Antibody substitutions against a DUF465 protein

The target is a DUF465 domain-containing protein from an Acidobacteriota bacterium: MDNKYISERVSSIRQEIEELRNLNEKYRAHNEHAVIEKSAHQNRELRLSQIKQELAIMLKGCGLQLPTP

The starting antibody Fv, with heavy (HC) and light (LC) chains each numbered sequentially, is: VH: QVQLQESGAELVRPGASVKLSCKASGYDSILSIMNWVKQRPGQGLEWIGNIDHINDEINYNQKFKDKATLTVDKSSNTAYIQLSSPTSEDSAVYYCTRLVYYGGYWGQGTTLTVSA VL: DIQLTQSPALMSASPGEKVTMTCSASSSVNYIYWYQQKPRSSPKPWIYLTSNLYSGVPARFSGSGSGTSYSLTISSMEAEDAATYYCQQANSYPLTFGGGTKLELK

This is the structural model for those sequences.
Amino acid sequence: MDNKYISERVSSIRQEIEELRNLNEKYRAHNEHAVIEKSAHQNRELRLSQIKQELAIMLKGCGLQLPTP
Amino acid sequence: QVQLQESGAELVRPGASVKLSCKASGYDSILSIMNWVKQRPGQGLEWIGNIDHINDEINYNQKFKDKATLTVDKSSNTAYIQLSSPTSEDSAVYYCTRLVYYGGYWGQGTTLTVSA
Amino acid sequence: DIQLTQSPALMSASPGEKVTMTCSASSSVNYIYWYQQKPRSSPKPWIYLTSNLYSGVPARFSGSGSGTSYSLTISSMEAEDAATYYCQQANSYPLTFGGGTKLELK
Repeated sequence: MDNKYISERVSSIRQEIEELRNLNEKYRAHNEHAVIEKSAHQNRELRLSQIKQELAIMLKGCGLQLPTP
Repeated sequence: QVQLQESGAELVRPGASVKLSCKASGYDSILSIMNWVKQRPGQGLEWIGNIDHINDEINYNQKFKDKATLTVDKSSNTAYIQLSSPTSEDSAVYYCTRLVYYGGYWGQGTTLTVSA
Repeated sequence: DIQLTQSPALMSASPGEKVTMTCSASSSVNYIYWYQQKPRSSPKPWIYLTSNLYSGVPARFSGSGSGTSYSLTISSMEAEDAATYYCQQANSYPLTFGGGTKLELK
């Protein structure tokens, strides 16, 4: 159960990171941006930060689920 | 793959408030800005406004600020447009769309008919 | 507000003809976006950032322009290209669309 959840979440995170990177590459390919593009880029950066936090929590939880308890 | 699924067609009486929905699914569900666009029969496209569910920013076309209220339910990735005091001028297809986002996704549209 | 004026409002072309339609902005914009719409269908994204084709858009389409003057070109008309085309700016709020160019097969 815990291993299946982690594996599925990691796969989902990898797909999400790939999409975010692709969109950021398109954004960086030009210098002048529409107002919506600027807001979307900012939100992608926020999402990348959230992913970093989620991974940190998940790694800590995985350590807590190993033989410590 | 991104999908924007809009609610079904609505038939309402004048003055009866109505709320239309747009659910985002796929990996686009993490992207925050949803636009609403109106198209009356046989006519062009009008931007109503947009809503950013991450920073809660809402931008309205001034033409629609007293007509439309944009909201979002973050837990279900669903955006809403509520139309107050509908008249026959509000009969149109309403689209949710990412517009200039590089995927450019559009919902299928919701037809609103306001019967006199 | 930035107004977009599309010309012509209505045009016809025979198969194989080159088609050019224009979008003029009331003030300078960085980029123009184009949409194709057929009857009873939602608009389809067609061209982004003035000149980039969305996935699945035939290579006979191209976009160009800068400042206040932009165009969409079909190098060789095909029957499936009959549609209404809208230009759109997102340089500033409110976002605005052109009035559309309806392209018919002659």

Nothing here rests on measured binding, and every structure and effect is a prediction.

The first round makes HC S32E in CDR-H1, and predicted binding is about unchanged. A small hydroxyl gives way to a longer acid, but neither version settles into a reliable pose, so no contacts can be assigned. The starting Fv remains the working design.

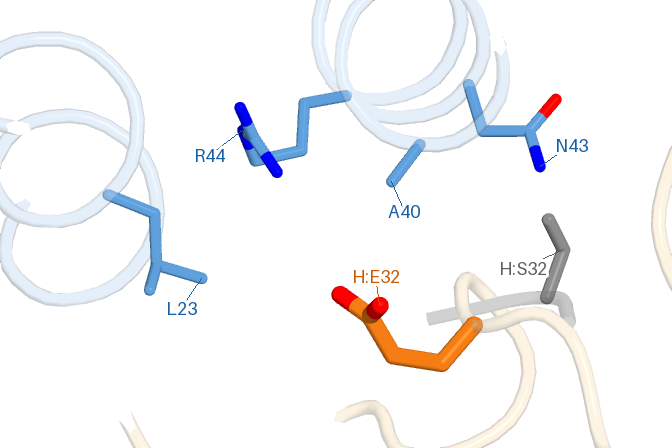
HC S32E near target Leu23, Ala40, Asn43 and Arg44, with the old side chain in gray, the new one in orange and the target in blue. The close-ups each come from a single predicted structure, whose polar contacts are dashed; the text follows the consensus of the predictions, so the two can differ.

Round two combines HC I30R and Y102E with LC N91H and Y93Q, and the result is predicted to bind more weakly. Two aromatic rings and an aliphatic side chain become polar or charged, which may cost packing surface. The pose is still uncertain, and all four are dropped.

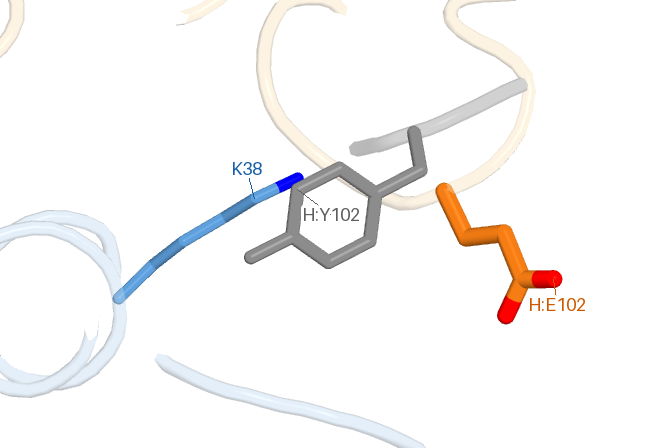
HC Y102E near target Lys38, with the old binder superimposed on the new pose.

With HC V100K in CDR-H3, the Fv is predicted to bind more weakly. The loss belongs to this one exchange of a compact, branched hydrophobe for a flexible cation, though there are no trustworthy contacts to explain it. The valine stays.

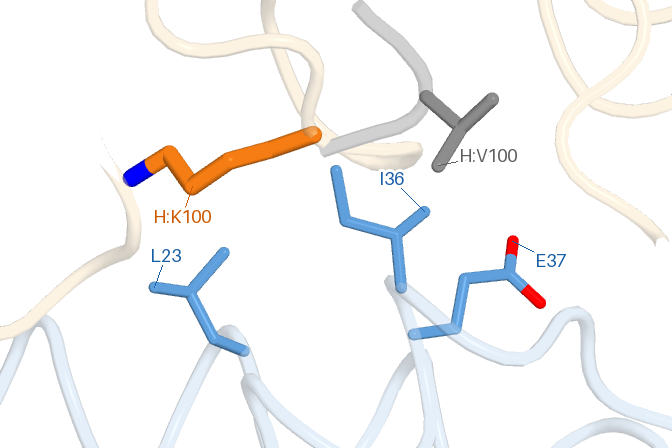
HC V100K with target Leu23, Ile36 and Glu37.

Next comes HC I30A, which leaves predicted binding much as it was. Trimming this CDR-H1 side chain to a methyl suggests that its bulk contributes little while the antibody has no defined placement. The working design keeps isoleucine.

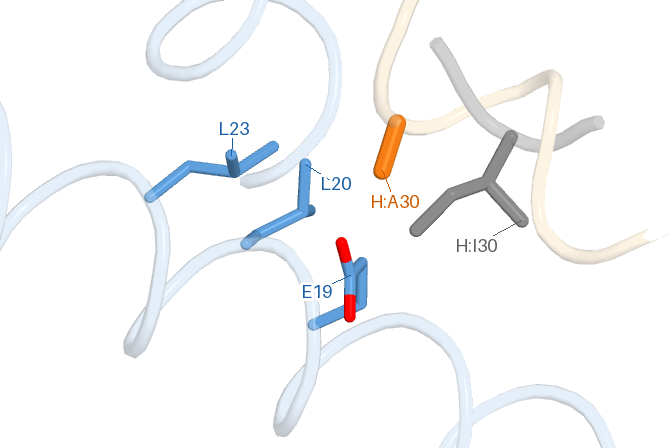
HC I30A near target Glu19, Leu20 and Leu23, with the old binder overlaid on the new pose.

Pairing HC I33Q with LC L49D makes no appreciable difference to predicted binding. These put polar groups in place of aliphatic ones in CDR-H1 and CDR-L2. No dependable pose emerges, and neither is retained.

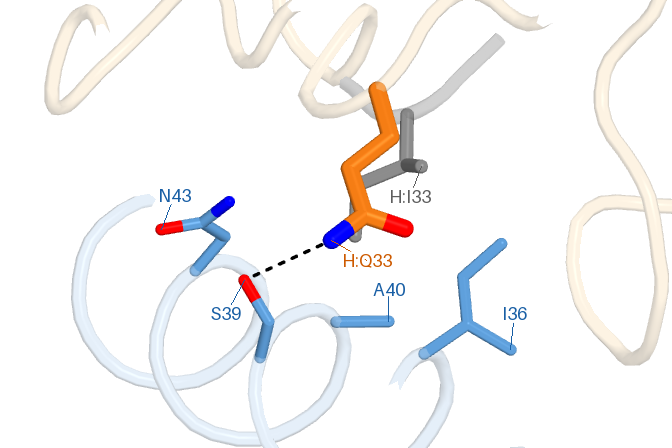
HC I33Q with target Ile36, Ser39, Ala40 and Asn43.

In round six, HC I30A and Y101R go in with LC N30S and Y93D, and the variant is predicted to bind more weakly. I30A was neutral alone, so suspicion falls on the others, two of which replace tyrosines with charged residues. The docking is too uncertain to say more, and the set is discarded.

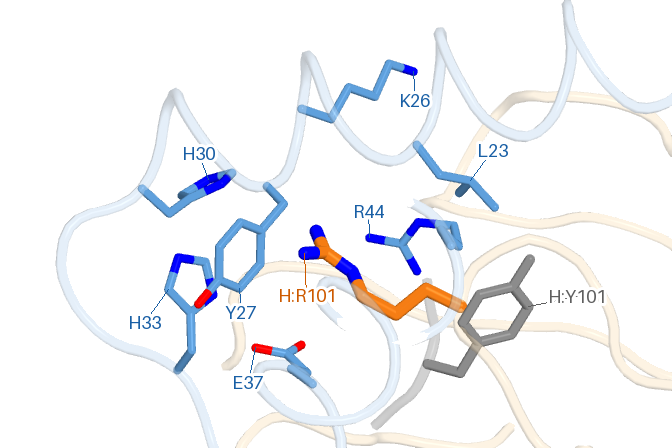
HC Y101R with target Leu23, Lys26, Tyr27, His30, His33, Glu37 and Arg44.

An Fv carrying HC N35L and Y101F plus LC N30K is predicted to bind about as well as the working design. Phenylalanine preserves the ring at HC 101, which may be gentler than arginine, but the accompanying changes differ and the pose is unresolved. None is carried forward.

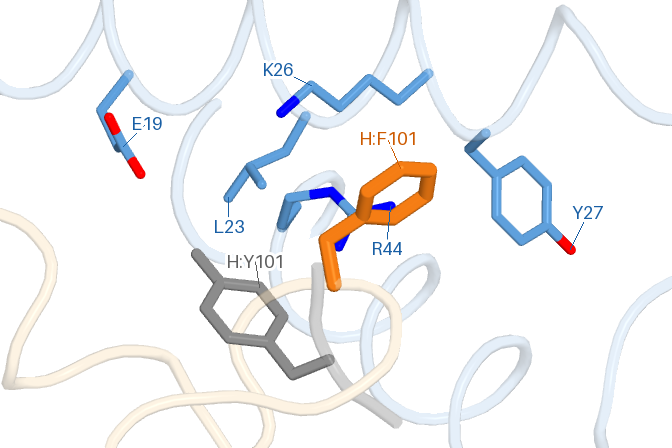
HC Y101F with target Glu19, Leu23, Lys26, Tyr27 and Arg44.

Round eight makes LC N30S, Y33Q and Y93R, and this design is predicted to bind more weakly, so it is set aside. LC Tyr93 in CDR-L3 has now been replaced by glutamine, aspartate and arginine, each time in a weaker variant. That hints at a useful ring, although it never changes alone and there is still no credible pose.

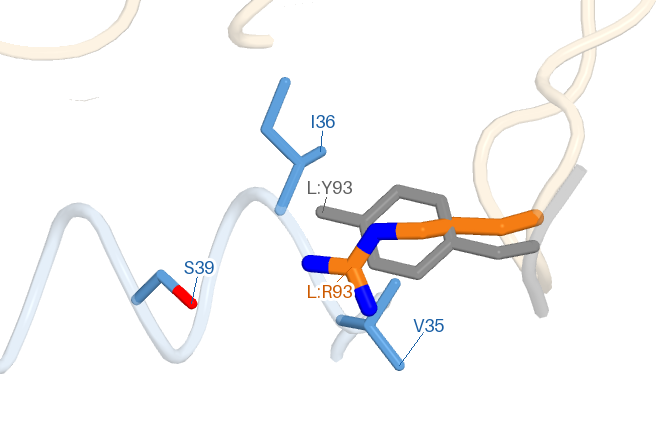
LC Y93R with target Val35, Ile36 and Ser39.

LC A90V has essentially no effect on predicted binding. Two extra methyls in CDR-L3 appear tolerable but do not settle the antibody on the target, and the alanine stays.

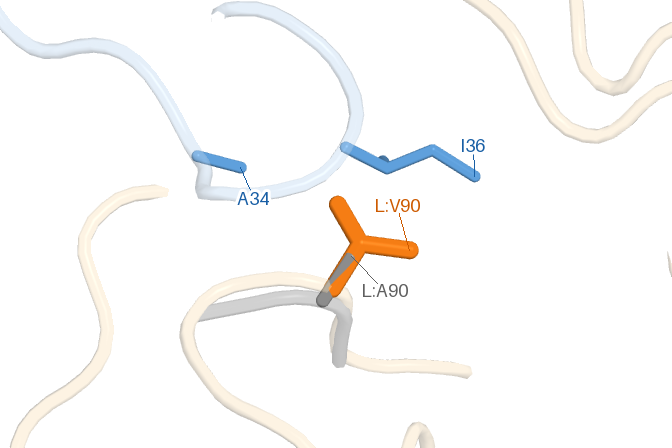
LC A90V with target Ala34 and Ile36.

When HC N35R joins HC V100A, the Fv is predicted to bind more weakly. Both replacements of HC Val100 have now come with a loss, consistent with a preference for its branched shape, though the bulky new arginine could equally be responsible here. The pose remains undefined, and the working design is still the starting one.

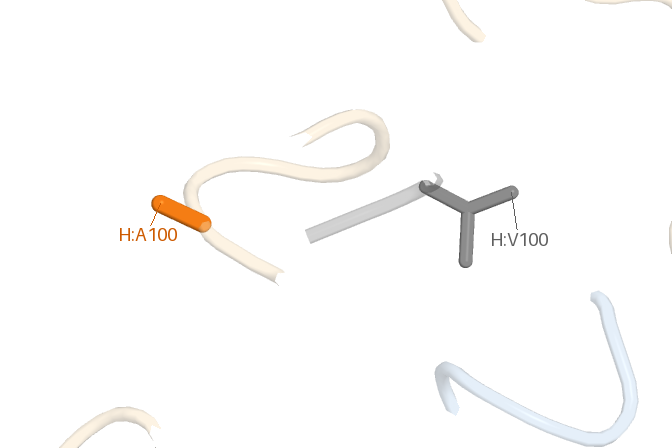
HC V100A, with the old binder superimposed on the new pose and no target residue close enough to draw.

Round eleven introduces HC L31F and I54V, and the antibody is predicted to bind more tightly. For the first time it adopts a pose worth interpreting. HC Val54 in CDR-H2 rests against Asn43 on a target helix, while HC Phe31 in CDR-H1 makes no consistent contact. The shorter valine may let its loop approach more closely, or the ring may act indirectly; the two cannot be separated. Both enter the working design.

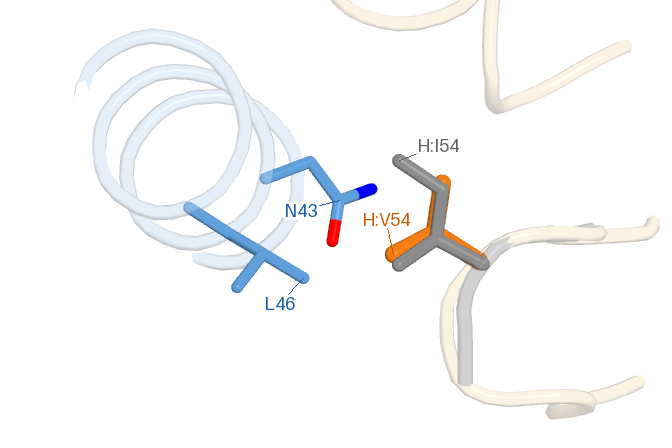
HC I54V with target Asn43 and Leu46.

With HC I33P added, the design is predicted to bind more tightly. The isoleucine lay against target Ile36, Ser39 and Ala40, whereas the proline keeps only Ser39, so local packing does not explain the gain. The rest of CDR-H1 rearranges, however. HC Tyr27 takes over from HC Ser29 in hydrogen bonding to target Glu16, and HC Ile30 leaves target Glu19 and Leu20. HC Phe31 now packs against that Leu20 and hydrogen bonds through its backbone to target Asn43. Proline restricts the main chain, and I infer that it favors a loop shape that presents both aromatics to the helices. It is kept.

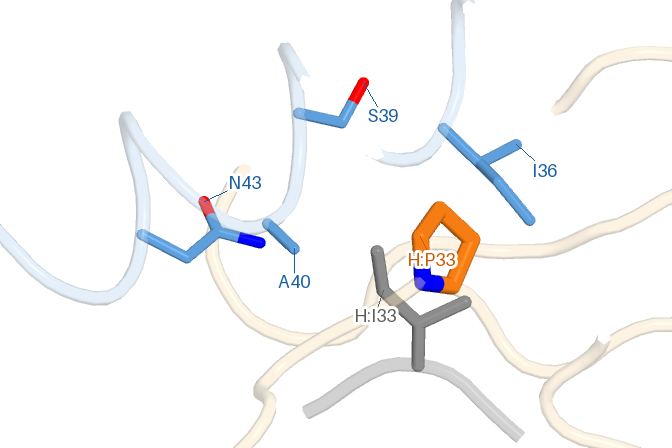
HC I33P with target Ile36, Ser39, Ala40 and Asn43.

Round thirteen brings HC S32V, L99P and G104D together with LC A90N, giving a variant that is predicted to bind more tightly. HC Ser32 only grazed target Ala40, and valine now packs against it. Likewise, HC Pro99 sits on target Ile36, which the leucine scarcely reached. Both are compact nonpolar side chains meeting nonpolar partners. LC Asn90 preserves the alanine's main-chain hydrogen bond with target Val35 and adds contact with target Ala34. HC 104 has no lasting contact as either glycine or aspartate.

Nearby, HC Val100 moves from target Ile36 to Glu37, HC Tyr27 gains target Glu19, and HC Tyr101 hydrogen bonds to the backbone of target Lys26, while LC Tyr31 loses target His30. A closer fit is a plausible reason for the gain, but no single substitution can claim it. All four are carried forward.

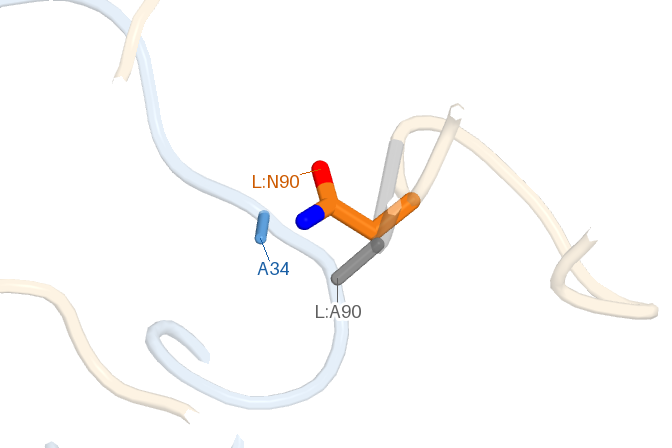
LC A90N with target Ala34.

For LC L49F, predicted binding is about the same. The leucine in CDR-L2 already touches His30 and Glu32 in the target's loop. Phenylalanine keeps both and reaches target His33, but LC Tyr31 loses its packing on that histidine. This looks like one contact traded for another, and the working design is unchanged.

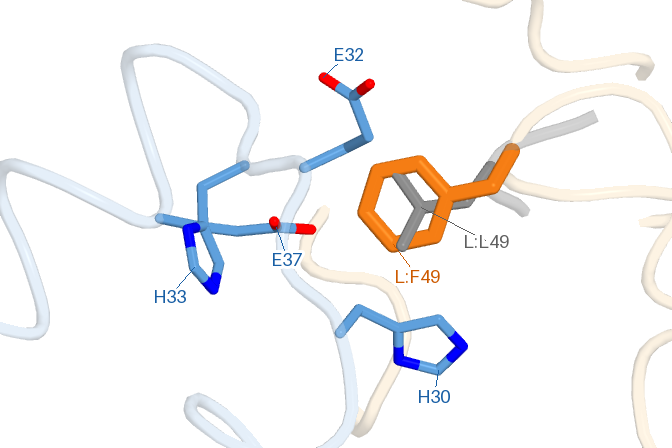
LC L49F with target His30, Glu32, His33 and Glu37.

Round fifteen combines LC L49F with HC H53P and LC N91K, and this Fv is predicted to bind more tightly. The substituted sites explain little: HC 53 makes no stable contact before or after, LC 91 only brushes target Val35 either way, and LC Phe49 holds target His30 without the leucine's contact to Glu32. Elsewhere, HC Asp28 forms a salt bridge with target Arg44, and LC Asn30 hydrogen bonds to target Glu32. In exchange, HC Tyr101 gives up packing on target Glu37 and a hydrogen bond to the backbone of target Tyr27, and LC Tyr31 loses one to the backbone of target His33.

Since L49F was neutral alone, the gain probably involves the other two, perhaps through the proline shaping CDR-H2 or the lysine adding positive charge near an acidic stretch of the target. All three join the working design.

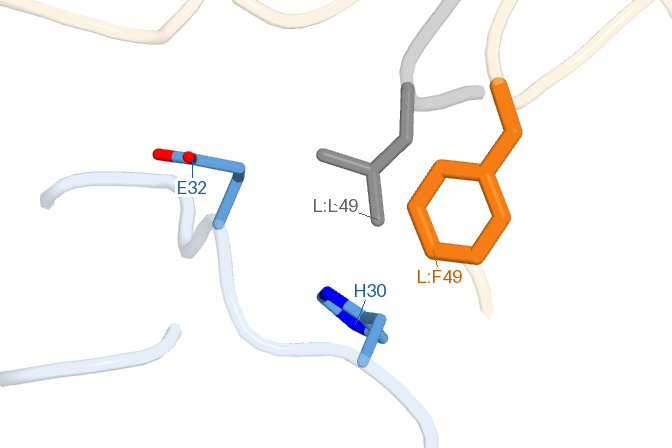
LC L49F with target His30 and Glu32.

With HC D52Y in CDR-H2, the antibody is predicted to bind far more weakly. The aspartate accepts a hydrogen bond from target Asn43, whereas the tyrosine hardly meets that residue, and the pose shifts. HC Tyr101 picks up target Ile36 and Glu37, and HC Tyr102 reaches target Ala40. But HC Tyr27 loses its hydrogen bond to target Glu16 and its packing on Leu20, and HC Asp28 leaves target Leu23. The large ring seems unable to replace a short polar link without unseating CDR-H1, so the aspartate stays.

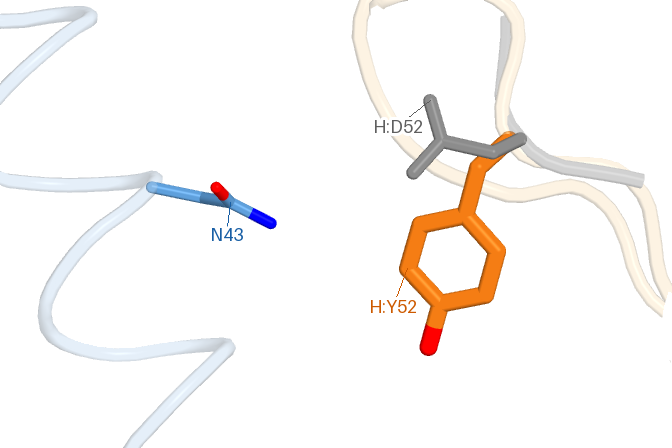
HC D52Y near target Asn43, with the old binder overlaid on the new pose.

The best design overall is the one from round fifteen, predicted to bind far more tightly than the start, with a moderately confident interface. It carries HC L31F, S32V, I33P, H53P, I54V, L99P and G104D, and LC L49F, A90N and N91K.

Its sequence is: VH: QVQLQESGAELVRPGASVKLSCKASGYDSIFVPMNWVKQRPGQGLEWIGNIDPVNDEINYNQKFKDKATLTVDKSSNTAYIQLSSPTSEDSAVYYCTRPVYYGDYWGQGTTLTVSA VL: DIQLTQSPALMSASPGEKVTMTCSASSSVNYIYWYQQKPRSSPKPWIYFTSNLYSGVPARFSGSGSGTSYSLTISSMEAEDAATYYCQQNKSYPLTFGGGTKLELK

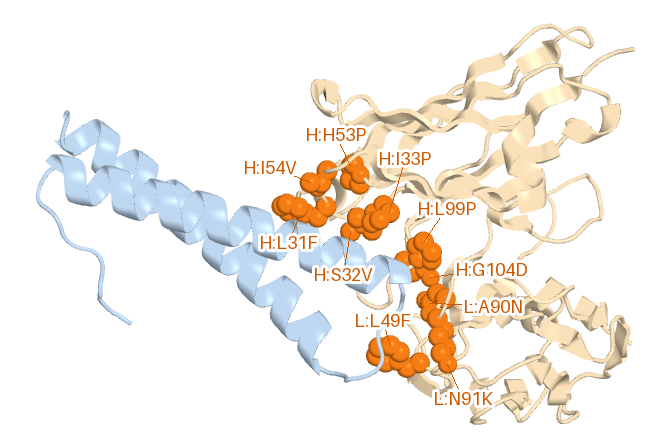
The whole final complex, with the target in pale blue, the binder in pale orange and side chains that differ from the start as orange spheres.

Against this target, the predictions favor aromatics along the helices: HC Tyr27 over target Glu16, Glu19, Leu20 and Leu23, HC Phe31 over Leu20, Asn43, Arg44 and Arg47, and HC Tyr101 and Tyr102 around Lys26. Target Ile36, Ser39 and Ala40 suit compact nonpolar residues, here HC Val32, Pro33 and Pro99, with the prolines probably also shaping their loops. Short acids make the polar links, HC Asp52 to target Asn43 and HC Asp28 to target Arg44. The light chain holds the target's loop and the start of the following helix, with LC Phe49 on His30, the amide of LC Asn30 on Glu32, and LC Asn90 and Tyr93 at Val35.

The predictions argue most clearly against tyrosine at HC 52 and lysine at HC 100. More tentatively, since the evidence comes from combined substitutions without a defined pose, they discourage exchanging the tyrosines at HC 101, HC 102 and LC 93 for charged or polar residues. Extra bulk alone brings no predicted gain at LC 49, and each substitution is best judged by how the neighboring loops sit afterward as well as by its own contacts.